The binder covers a broad, mostly helical surface of Frequenin-1-like from Branchiostoma, lined with aromatic and aliphatic side chains and dotted with charged ones. It is a 63-residue minibinder made of two helices joined by a loop.

Target sequence: MGILWSKVKESRERKKVLSKVGPTTHFARHEAEYWMKIFYQDVPNGKLSEAEFVEYFGNFYTSADDGSKTTLARQIFKAFDRNNNGHVSLREYLHGMSTLLRGNTLEKLEWAFILFDVDGDGLVSKEDMGGVLMLYNDLRTNKEGGISEEQLAAIIDHEFPLIDRTGKGRLGKRQFIEGVSRSHRLLEIMPIR

Starting binder, the first baseline: SEEERNEELEEEAYELIEKAQEYRKKNGKNGDKKASRYPYIVAFFVLFFISIISIIAELLRRQ

Computed backbone of the complex, before any changes:
Amino acid sequence: MGILWSKVKESRERKKVLSKVGPTTHFARHEAEYWMKIFYQDVPNGKLSEAEFVEYFGNFYTSADDGSKTTLARQIFKAFDRNNNGHVSLREYLHGMSTLLRGNTLEKLEWAFILFDVDGDGLVSKEDMGGVLMLYNDLRTNKEGGISEEQLAAIIDHEFPLIDRTGKGRLGKRQFIEGVSRSHRLLEIMPIR
Amino acid sequence: SEEERNEELEEEAYELIEKAQEYRKKNGKNGDKKASRYPYIVAFFVLFFISIISIIAELLRRQ
């Protein structure tokens, strides 16, 4: 009797959260509900901590060394912890999934800036770009022969100064997005549809 | 197109769920309670990171 009432109460509270958050995403109600169920299976209290994520990430990816795994896990977690309160909520999770599965390229580039902004200070350095792209390269299995370290360094050495027109060595959000999207293929393959 | 790209990402998300379920099944047999709480959320965050950064990597590779 008490167990059944606890389950009903939890279900009602989760549905209240979904009703507030779901409409603010690209998801239809049933889609948001599906992803919500997946979230609560792993995060029953509705708040994923950084410590939990780092631990879970390390157990899932055993091939990288501990330092690299911890660094990557923290960078991914920070991108989702949008209010910087040390926890990822259902809201933050659903917005990230909404962007990934339903977002346009510009929405995704906005998230890319957040991932590259390692310090959270609103600026992306050449070192930040190189570091994040190397972590990306390390994560990819060799399905298509990813970017070599030398190729990446050469690309960044060439492209970063073209974006950083003031020569300050750091890029703001608008500068980053405009620079990486300048006459790029994404605008051509993303005509107004 | 964006829609085609998003459809491919959704298929990858479902494949990651399947992989995570297999991981849970294998590791849950030994009574490891953490295995069942672990695989889905991590897989989605990793997919998110790879997918978002790949946009930047592709743009840079064209140069």
């Amino acid at each position: 009797m008490g167990i059944l009432w606890s389950k009903v109460k939890e279900s009602r509270e989760r549905k209240k959260v979904l009703s507030k958050v779901g409409p603010t995403t690209h998801f239809a109600r049933h889609e948001a509900e599906y992803w919500m169920k997946i979230f609560y299976q792993d995060v029953p209290n509705g708040k994923l901590s950084e410590a939990e994520f780092v631990e879970y990430f390390g157990n899932f990816y055993t091939s990288a060394d501990d330092g690299s795994k911890t660094t990557l896990a923290r960078q991914i977690f920070k991108a989702f912890d949008r209010n910087n309160n040390g926890h990822v909520s259902l809201r933050e999770y659903l917005h990230g999934m909404s962007t990934l599965l339903r977002g346009n390229t510009l929405e995704k580039l906005e998230w890319a800036f957040i991932l590259f902004d390692v310090d959270g200070d609103g600026l992306v350095s050449k070192e930040d770009m190189g570091g994040v792209l190397m972590l990306y390269n390390d994560l990819r299995t060799n399905k298509e022969g990813g970017i070599s370290e030398e190729q990446l360094a050469a690309i960044i050495d060439h492209e970063f100064p073209l974006i950083d027109r003031t020569g300050k060595g750091r890029l703001g959000k608008r500068q980053f997005i405009e620079g990486v999207s300048r006459s790029h293929r994404l605008l051509e393959i993303m005509p107004i549809r | 197109s964006e829609e085609e790209r998003n459809e491919e990402l959704e298929e990858e998300a479902y494949e990651l769920i399947e992989k995570a379920q297999e991981y849970r099944k294998k590791n849950g047999k030994n009574g490891d309670k953490k295995a069942s709480r672990y695989p889905y959320i991590v897989a989605f965050f990793v997919l998110f990171f790879i997918s978002i950064i790949s946009i930047i990597a592709e743009l840079l590779r064209r140069q």

Every structure and outcome here is a computed view of the interface, not a laboratory measurement.

## Design 1

In the binder's loop, Arg37 grazes the target near Asp42, and Tyr38 rests on target Tyr56, Asn59 and Phe60. What does R37K/Y38F do?

Prediction: Computed binding is about unchanged, and the baseline stays. Lys37 forms a salt bridge with target Glu52, while Phe38 shifts toward target Val43 and Leu48, apparently an even trade.

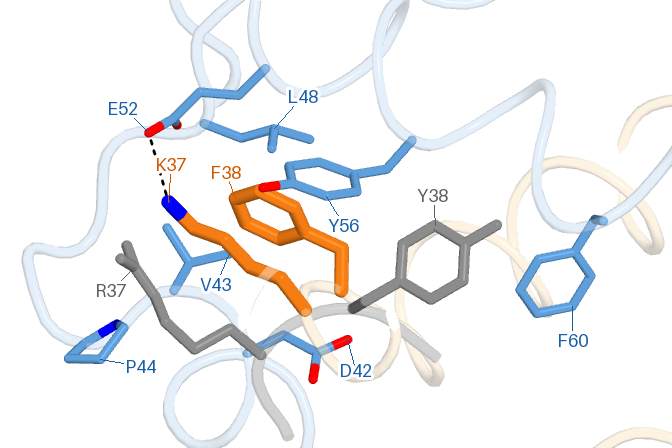
R37K/Y38F near target Val43, Leu48, Glu52 and Tyr56, with old side chains gray, new ones orange and target residues blue. Throughout, dashed lines are the polar contacts of just the one model drawn; the text follows the consensus of the predictions, so the two can differ.

## Design 2

On the binder's second helix, Phe45 meets target Leu48, Phe53, Ile76 and Phe80; Phe48 meets target Phe80, Gly96, Leu100 and Trp111; Arg61 has no lasting partner. How does F45Y/F48M/R61Y fare?

Prediction: The predicted effect is negative, so the baseline stands. The binder cannot be placed reliably, leaving its contacts unknown. Burying a hydroxyl or removing a ring may disturb hydrophobic packing.

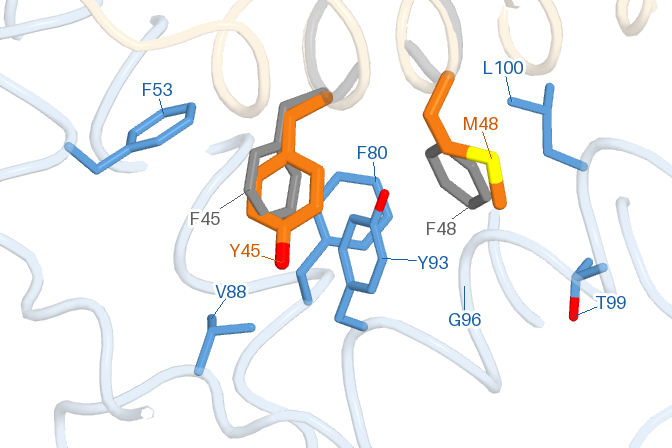
F45Y/F48M with target Phe53, Phe80, Tyr93 and Leu100.

## Design 3

Y38G/R61A removes the loop ring lying against target Tyr56, Asn59 and Phe60, and shortens the binder's unengaged Arg61. What follows?

Prediction: Computed binding goes up, making this the baseline. The Gly38 backbone hydrogen-bonds to target Asp42, and binder Tyr23 now meets target Phe60. Glycine's flexibility may let the loop settle, though neither substitution is tested alone.

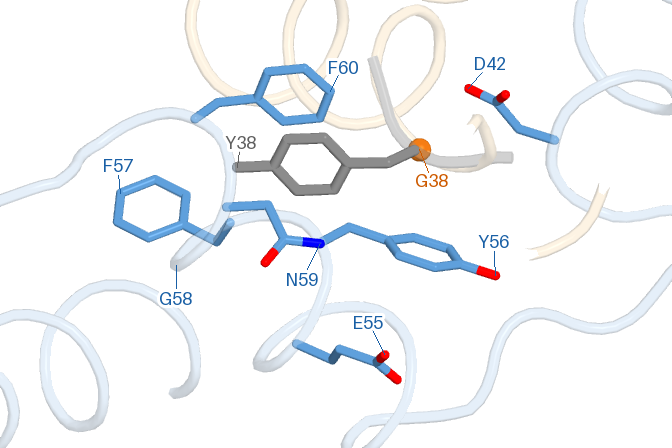
Y38G beside target Asp42, Tyr56, Asn59 and Phe60.

## Design 4

First-helix Glu2 contacts target Asn104 and Thr105, and Leu9 touches target Leu100. Second-helix Val42 sits among target Tyr56, Phe57, Phe60 and Tyr61. What comes of E2D/L9I/V42A?

Prediction: The combination is predicted to be advantageous and is carried forward. Asp2 and Ile9 keep the same partners, while Ala42 retains only target Phe60, which binder Ala43 also reaches. A smaller side chain may seat the helix better against these rings.

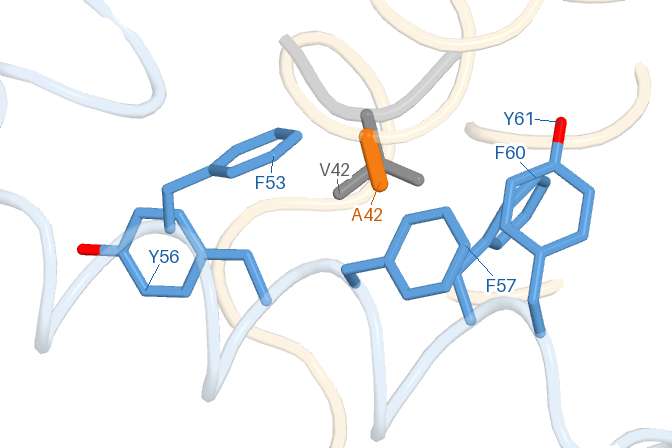
V42A among target Tyr56, Phe57, Phe60 and Tyr61.

## Design 5

Binder Arg37 touches target Tyr56, Phe48 contacts a pocket including target Gly96 and Leu100, and Ile52 lies against target Lys108, Trp111, Ala112 and Leu115. How does R37Q/F48Y/I52M compare?

Prediction: The modelled interaction gets weaker, and the baseline remains. Gln37 keeps its partner, but Tyr48 holds only target Phe80 and Trp111, and Met52 trades target Trp111 for Thr99 and Leu100. The added hydroxyl may suit this oily pocket poorly.

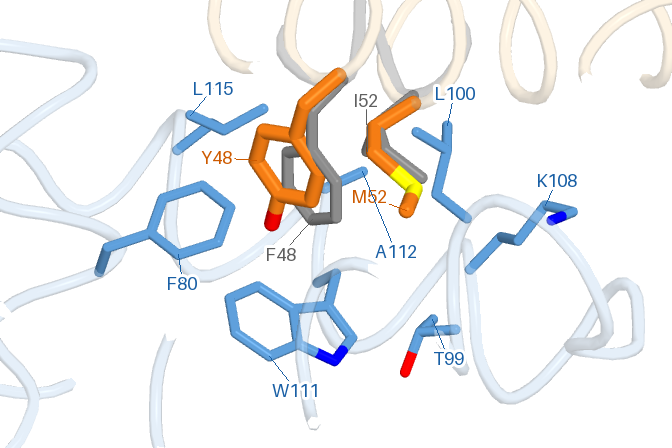
F48Y/I52M near target Phe80, Leu100, Trp111 and Leu115.

## Design 6

Along the second helix, Ala43 touches target Phe60, Ile52 fills the site around target Trp111, and Ala57 meets target Tyr136. What is expected of A43V/I52V/A57S?

Prediction: Computed binding goes down sharply, and the set is dropped. Val43 keeps its partner, but Val52 reaches only target Ala112, and Ser57 merely brushes target Leu133. The first helix also loses contacts. Valine may be too short for position 52.

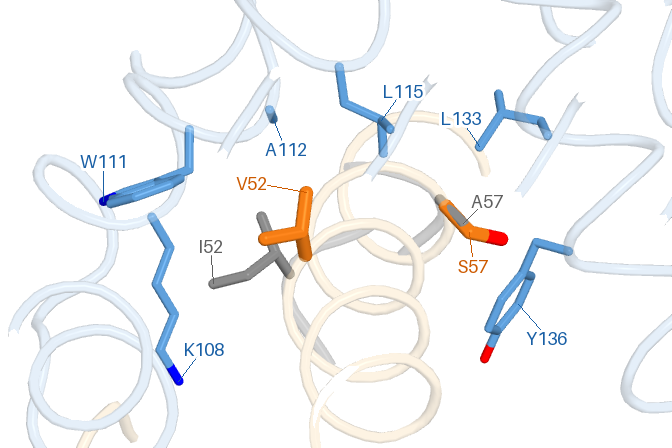
I52V/A57S with target Trp111, Ala112, Leu133 and Tyr136.

## Design 7

Binder Tyr40 lies on target Ile38, Gln41 and Asp42, and Phe44 on target Trp35 and Met97. What happens with Y40R/F44Y?

Prediction: The pair is predicted to be damaging and is not kept. Tyr44 retains its partners, and Arg40 gains a hydrogen bond to target Gln41 and a salt bridge to Asp42. However, Asp42 loses its bonds to the binder's backbone and Arg24, which may outweigh those gains.

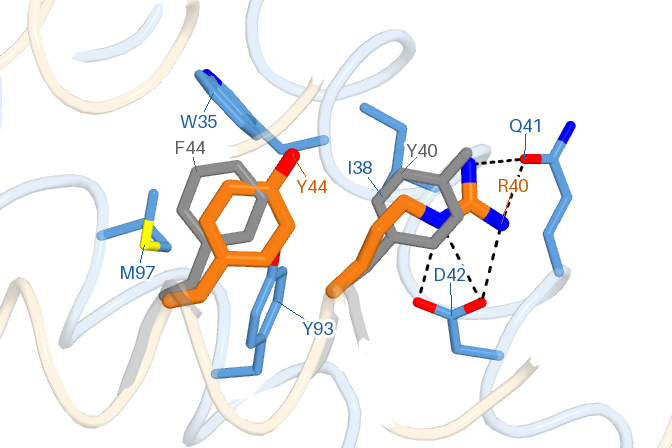
Y40R/F44Y beside target Trp35, Gln41, Asp42 and Met97.

## Design 8

Binder Ile52 occupies the site by target Trp111 and Leu115, while Ser54 touches target Tyr136. Where does I52L/S54E lead?

Prediction: The pair is predicted to be tolerated, without replacing the baseline. Leu52 keeps its partners except target Leu115, and Glu54 hydrogen-bonds to target Tyr136. Leucine probably preserves enough of isoleucine's branched, nonpolar bulk.

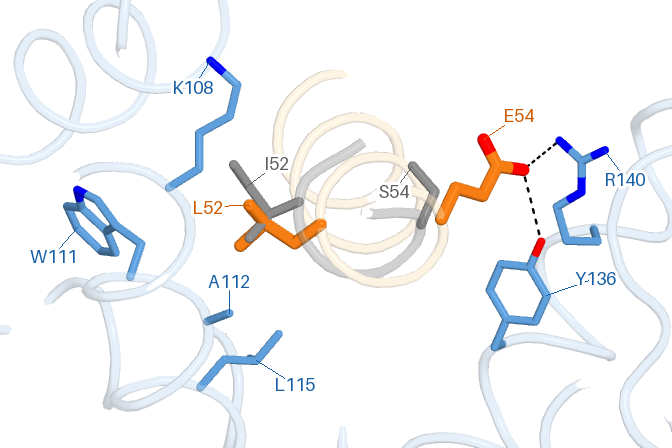
I52L/S54E near target Lys108, Trp111, Leu115 and Tyr136.

## Design 9

First-helix Ile17 meets target Tyr34, Trp35 and Ile38; loop Ala35 skims target Asn59; second-helix Ile41 nestles among target Phe39, Val43, Phe53 and Tyr56. What does I17V/A35G/I41K bring?

Prediction: The predicted effect is negative, and the baseline holds. The binder sits differently: Val17 loses target Tyr34, Gly35 has no steady partner, and Lys41 pairs with target Glu52. Lysine's charge plausibly drives it from the hydrophobic pocket.

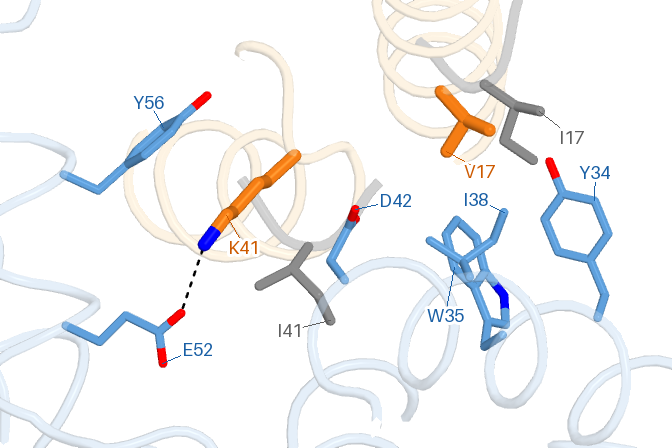
I17V/I41K with target Trp35, Asp42, Glu52 and Tyr56, the old binder overlaid on the new pose.

## Design 10

Binder Tyr23 contacts target Asn59 and Phe60, Phe49 sits in a pocket including target Leu72, Ile76, Val132 and Tyr136, and Ile52 adjoins target Lys108 and Trp111. How does Y23H/F49I/I52K turn out?

Prediction: The modelled interaction gets much weaker, and the design is set aside. No dependable placement emerges to explain why. Removing a buried ring and putting positive charge beside target Lys108 are both plausible costs.

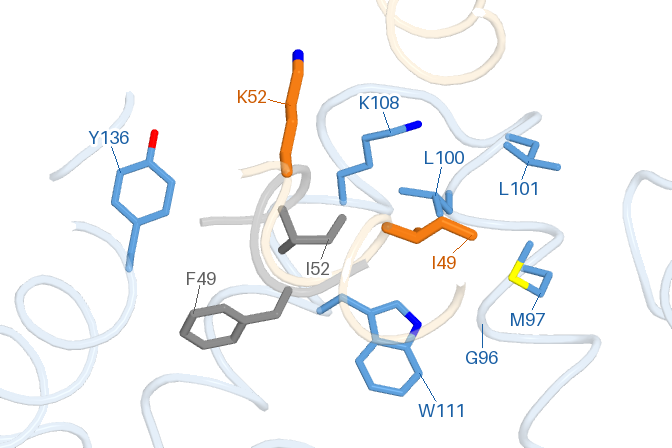
F49I/I52K overlaid on the baseline's pose, near target Leu100, Lys108, Trp111 and Tyr136.

## Design 11

On the second helix, Val46 touches target Phe57 and Tyr61, and Ile56 touches target Ala112, Phe116, Phe176 and Val180. What is the effect of V46G/I56V?

Prediction: The predicted effect is positive, giving a new baseline. Gly46 makes only glancing contact, and Val56 keeps target Phe116 and Val180. Binder Ala42 gains a backbone hydrogen bond to target Tyr61, and binder Leu59 reaches target Leu109, suggesting that less bulk lets the helix settle.

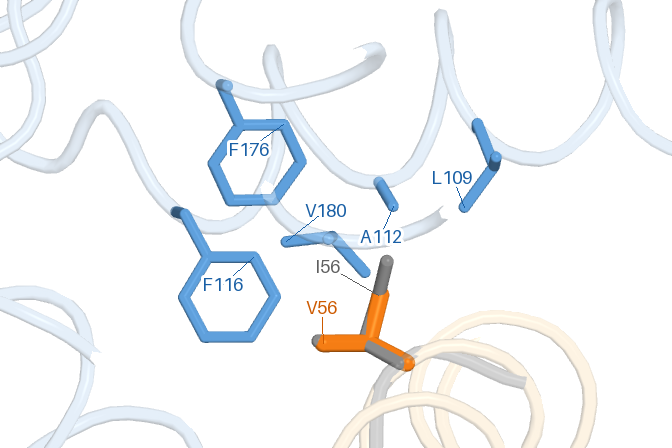
I56V among target Ala112, Phe116, Phe176 and Val180.

## Design 12

Binder Ser54 and Ala57 both touch target Tyr136, while Arg62 has no regular partner. What does S54E/A57L/R62N do?

Prediction: Computed binding stays about level, and the baseline is retained. Glu54 bonds to target Tyr136 and Arg140, Leu57 adds target Leu133 and Leu152, and Asn62 remains free. Packing lost at binder Ile17 and Ile53 may offset these gains.

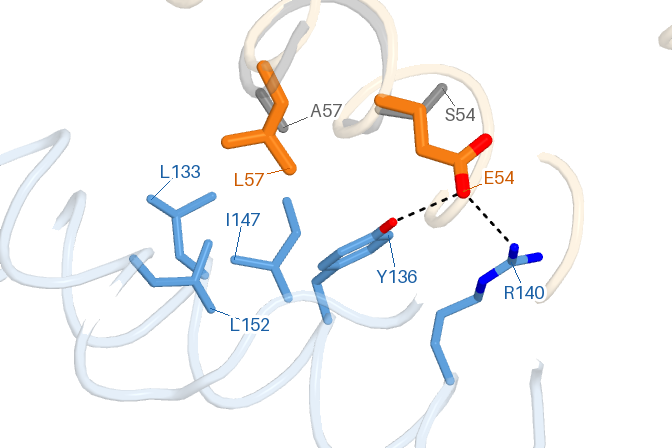
S54E/A57L near target Leu133, Tyr136, Arg140 and Leu152.

## Design 13

Loop Ala35 grazes target Asn59, second-helix Ile50 meets target Leu139 and Arg140, and Ser54 meets target Tyr136. How does A35M/I50Q/S54G fare?

Prediction: The predicted effect is neutral, so nothing carries forward. Met35 rests on target Asn59, Gln50 keeps target Leu139, and Gly54 nearly loses contact. Positions 50 and 54 seem to contribute little.

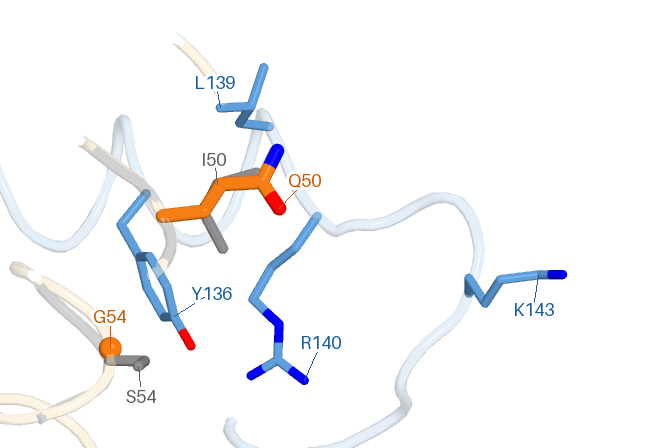
I50Q/S54G beside target Tyr136, Leu139 and Arg140.

## Design 14

Binder Ala20 skims target Phe60, Ala43 contacts target Phe60 and Tyr61, and Ile55 lies along target Lys108 and Leu109. What follows from A20V/A43S/I55N?

Prediction: These substitutions are predicted to be tolerated, leaving the baseline in place. Val20 still only skims target Phe60, Ser43 keeps that ring, and Asn55 scarcely reaches target Lys108. New packing by binder Ala42 and Phe45 may compensate.

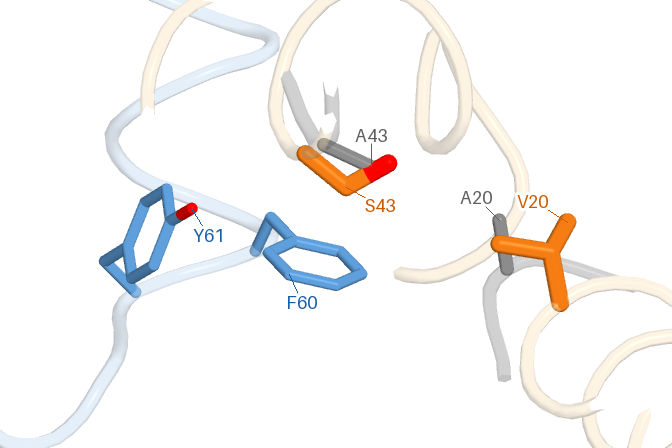
A20V/A43S with target Phe60 and Tyr61.

## Design 15

S54E/R62N replaces the serine against target Tyr136 and the binder's free Arg62, this time leaving Ala57 alone. What results?

Prediction: The modelled interaction is about as strong as before, and the baseline stays. Asn62 remains unengaged, while Glu54 again pairs with target Arg140. That salt bridge may only repay the cost of shedding water.

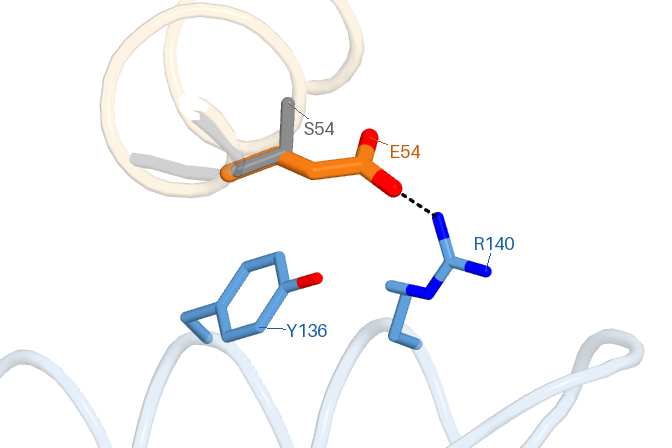
S54E beside target Tyr136 and Arg140.

## Design 16

First-helix Ala13 brushes target Trp35, and second-helix Leu60 touches target Glu159. How does A13L/L60M compare?

Prediction: Computed binding hardly moves, and the pair is not adopted. Leu13 reaches target Trp35, Met97 and Leu101, and Met60 adds target Met129 and Ile155. Binder Ile17 loses target Tyr34 and Ile38, so packing may simply be redistributed.

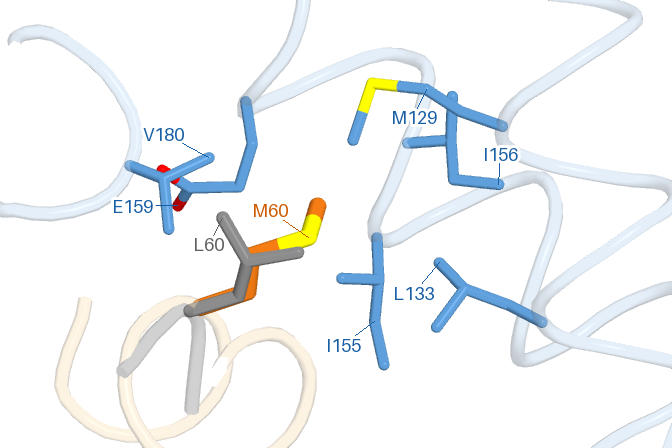
L60M near target Met129, Ile155 and Glu159.

## What the predictions favor

The overall best is Design 11, which carries E2D/L9I/Y38G/V42A/V46G/I56V/R61A and has far better predicted binding than the start.

Final sequence: SDEERNEEIEEEAYELIEKAQEYRKKNGKNGDKKASRGPYIAAFFGLFFISIISIVAELLARQ

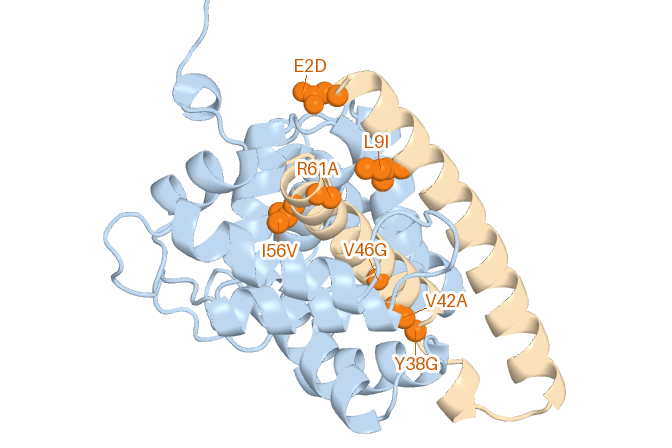
The final complex, with the target pale blue, the binder pale orange and side chains that differ from the start as orange spheres.

The predictions favor a hydrophobic second helix as the core of the interface: isoleucine at binder position 41, phenylalanines at 44, 45, 48 and 49, and isoleucine or leucine at 52. Small residues are favored at 38, 42 and 46, near the target's aromatic stretch from Tyr56 to Tyr61, and valine suffices at 56. Backbone hydrogen bonds to target Asp42 and Tyr61 accompany this fit, while first-helix Ile9, Tyr14 and Ile17 add packing.

Binder positions 50, 54 and 55 accept polar side chains, but extra salt bridges or peripheral bulk bring no clear predicted gain. The patterns to avoid are charge at 40, 41 or 52, hydroxyls on the core phenylalanines, loss of those rings, and a shorter side chain at 52. Because the substitutions come in groups, each of these preferences remains an inference.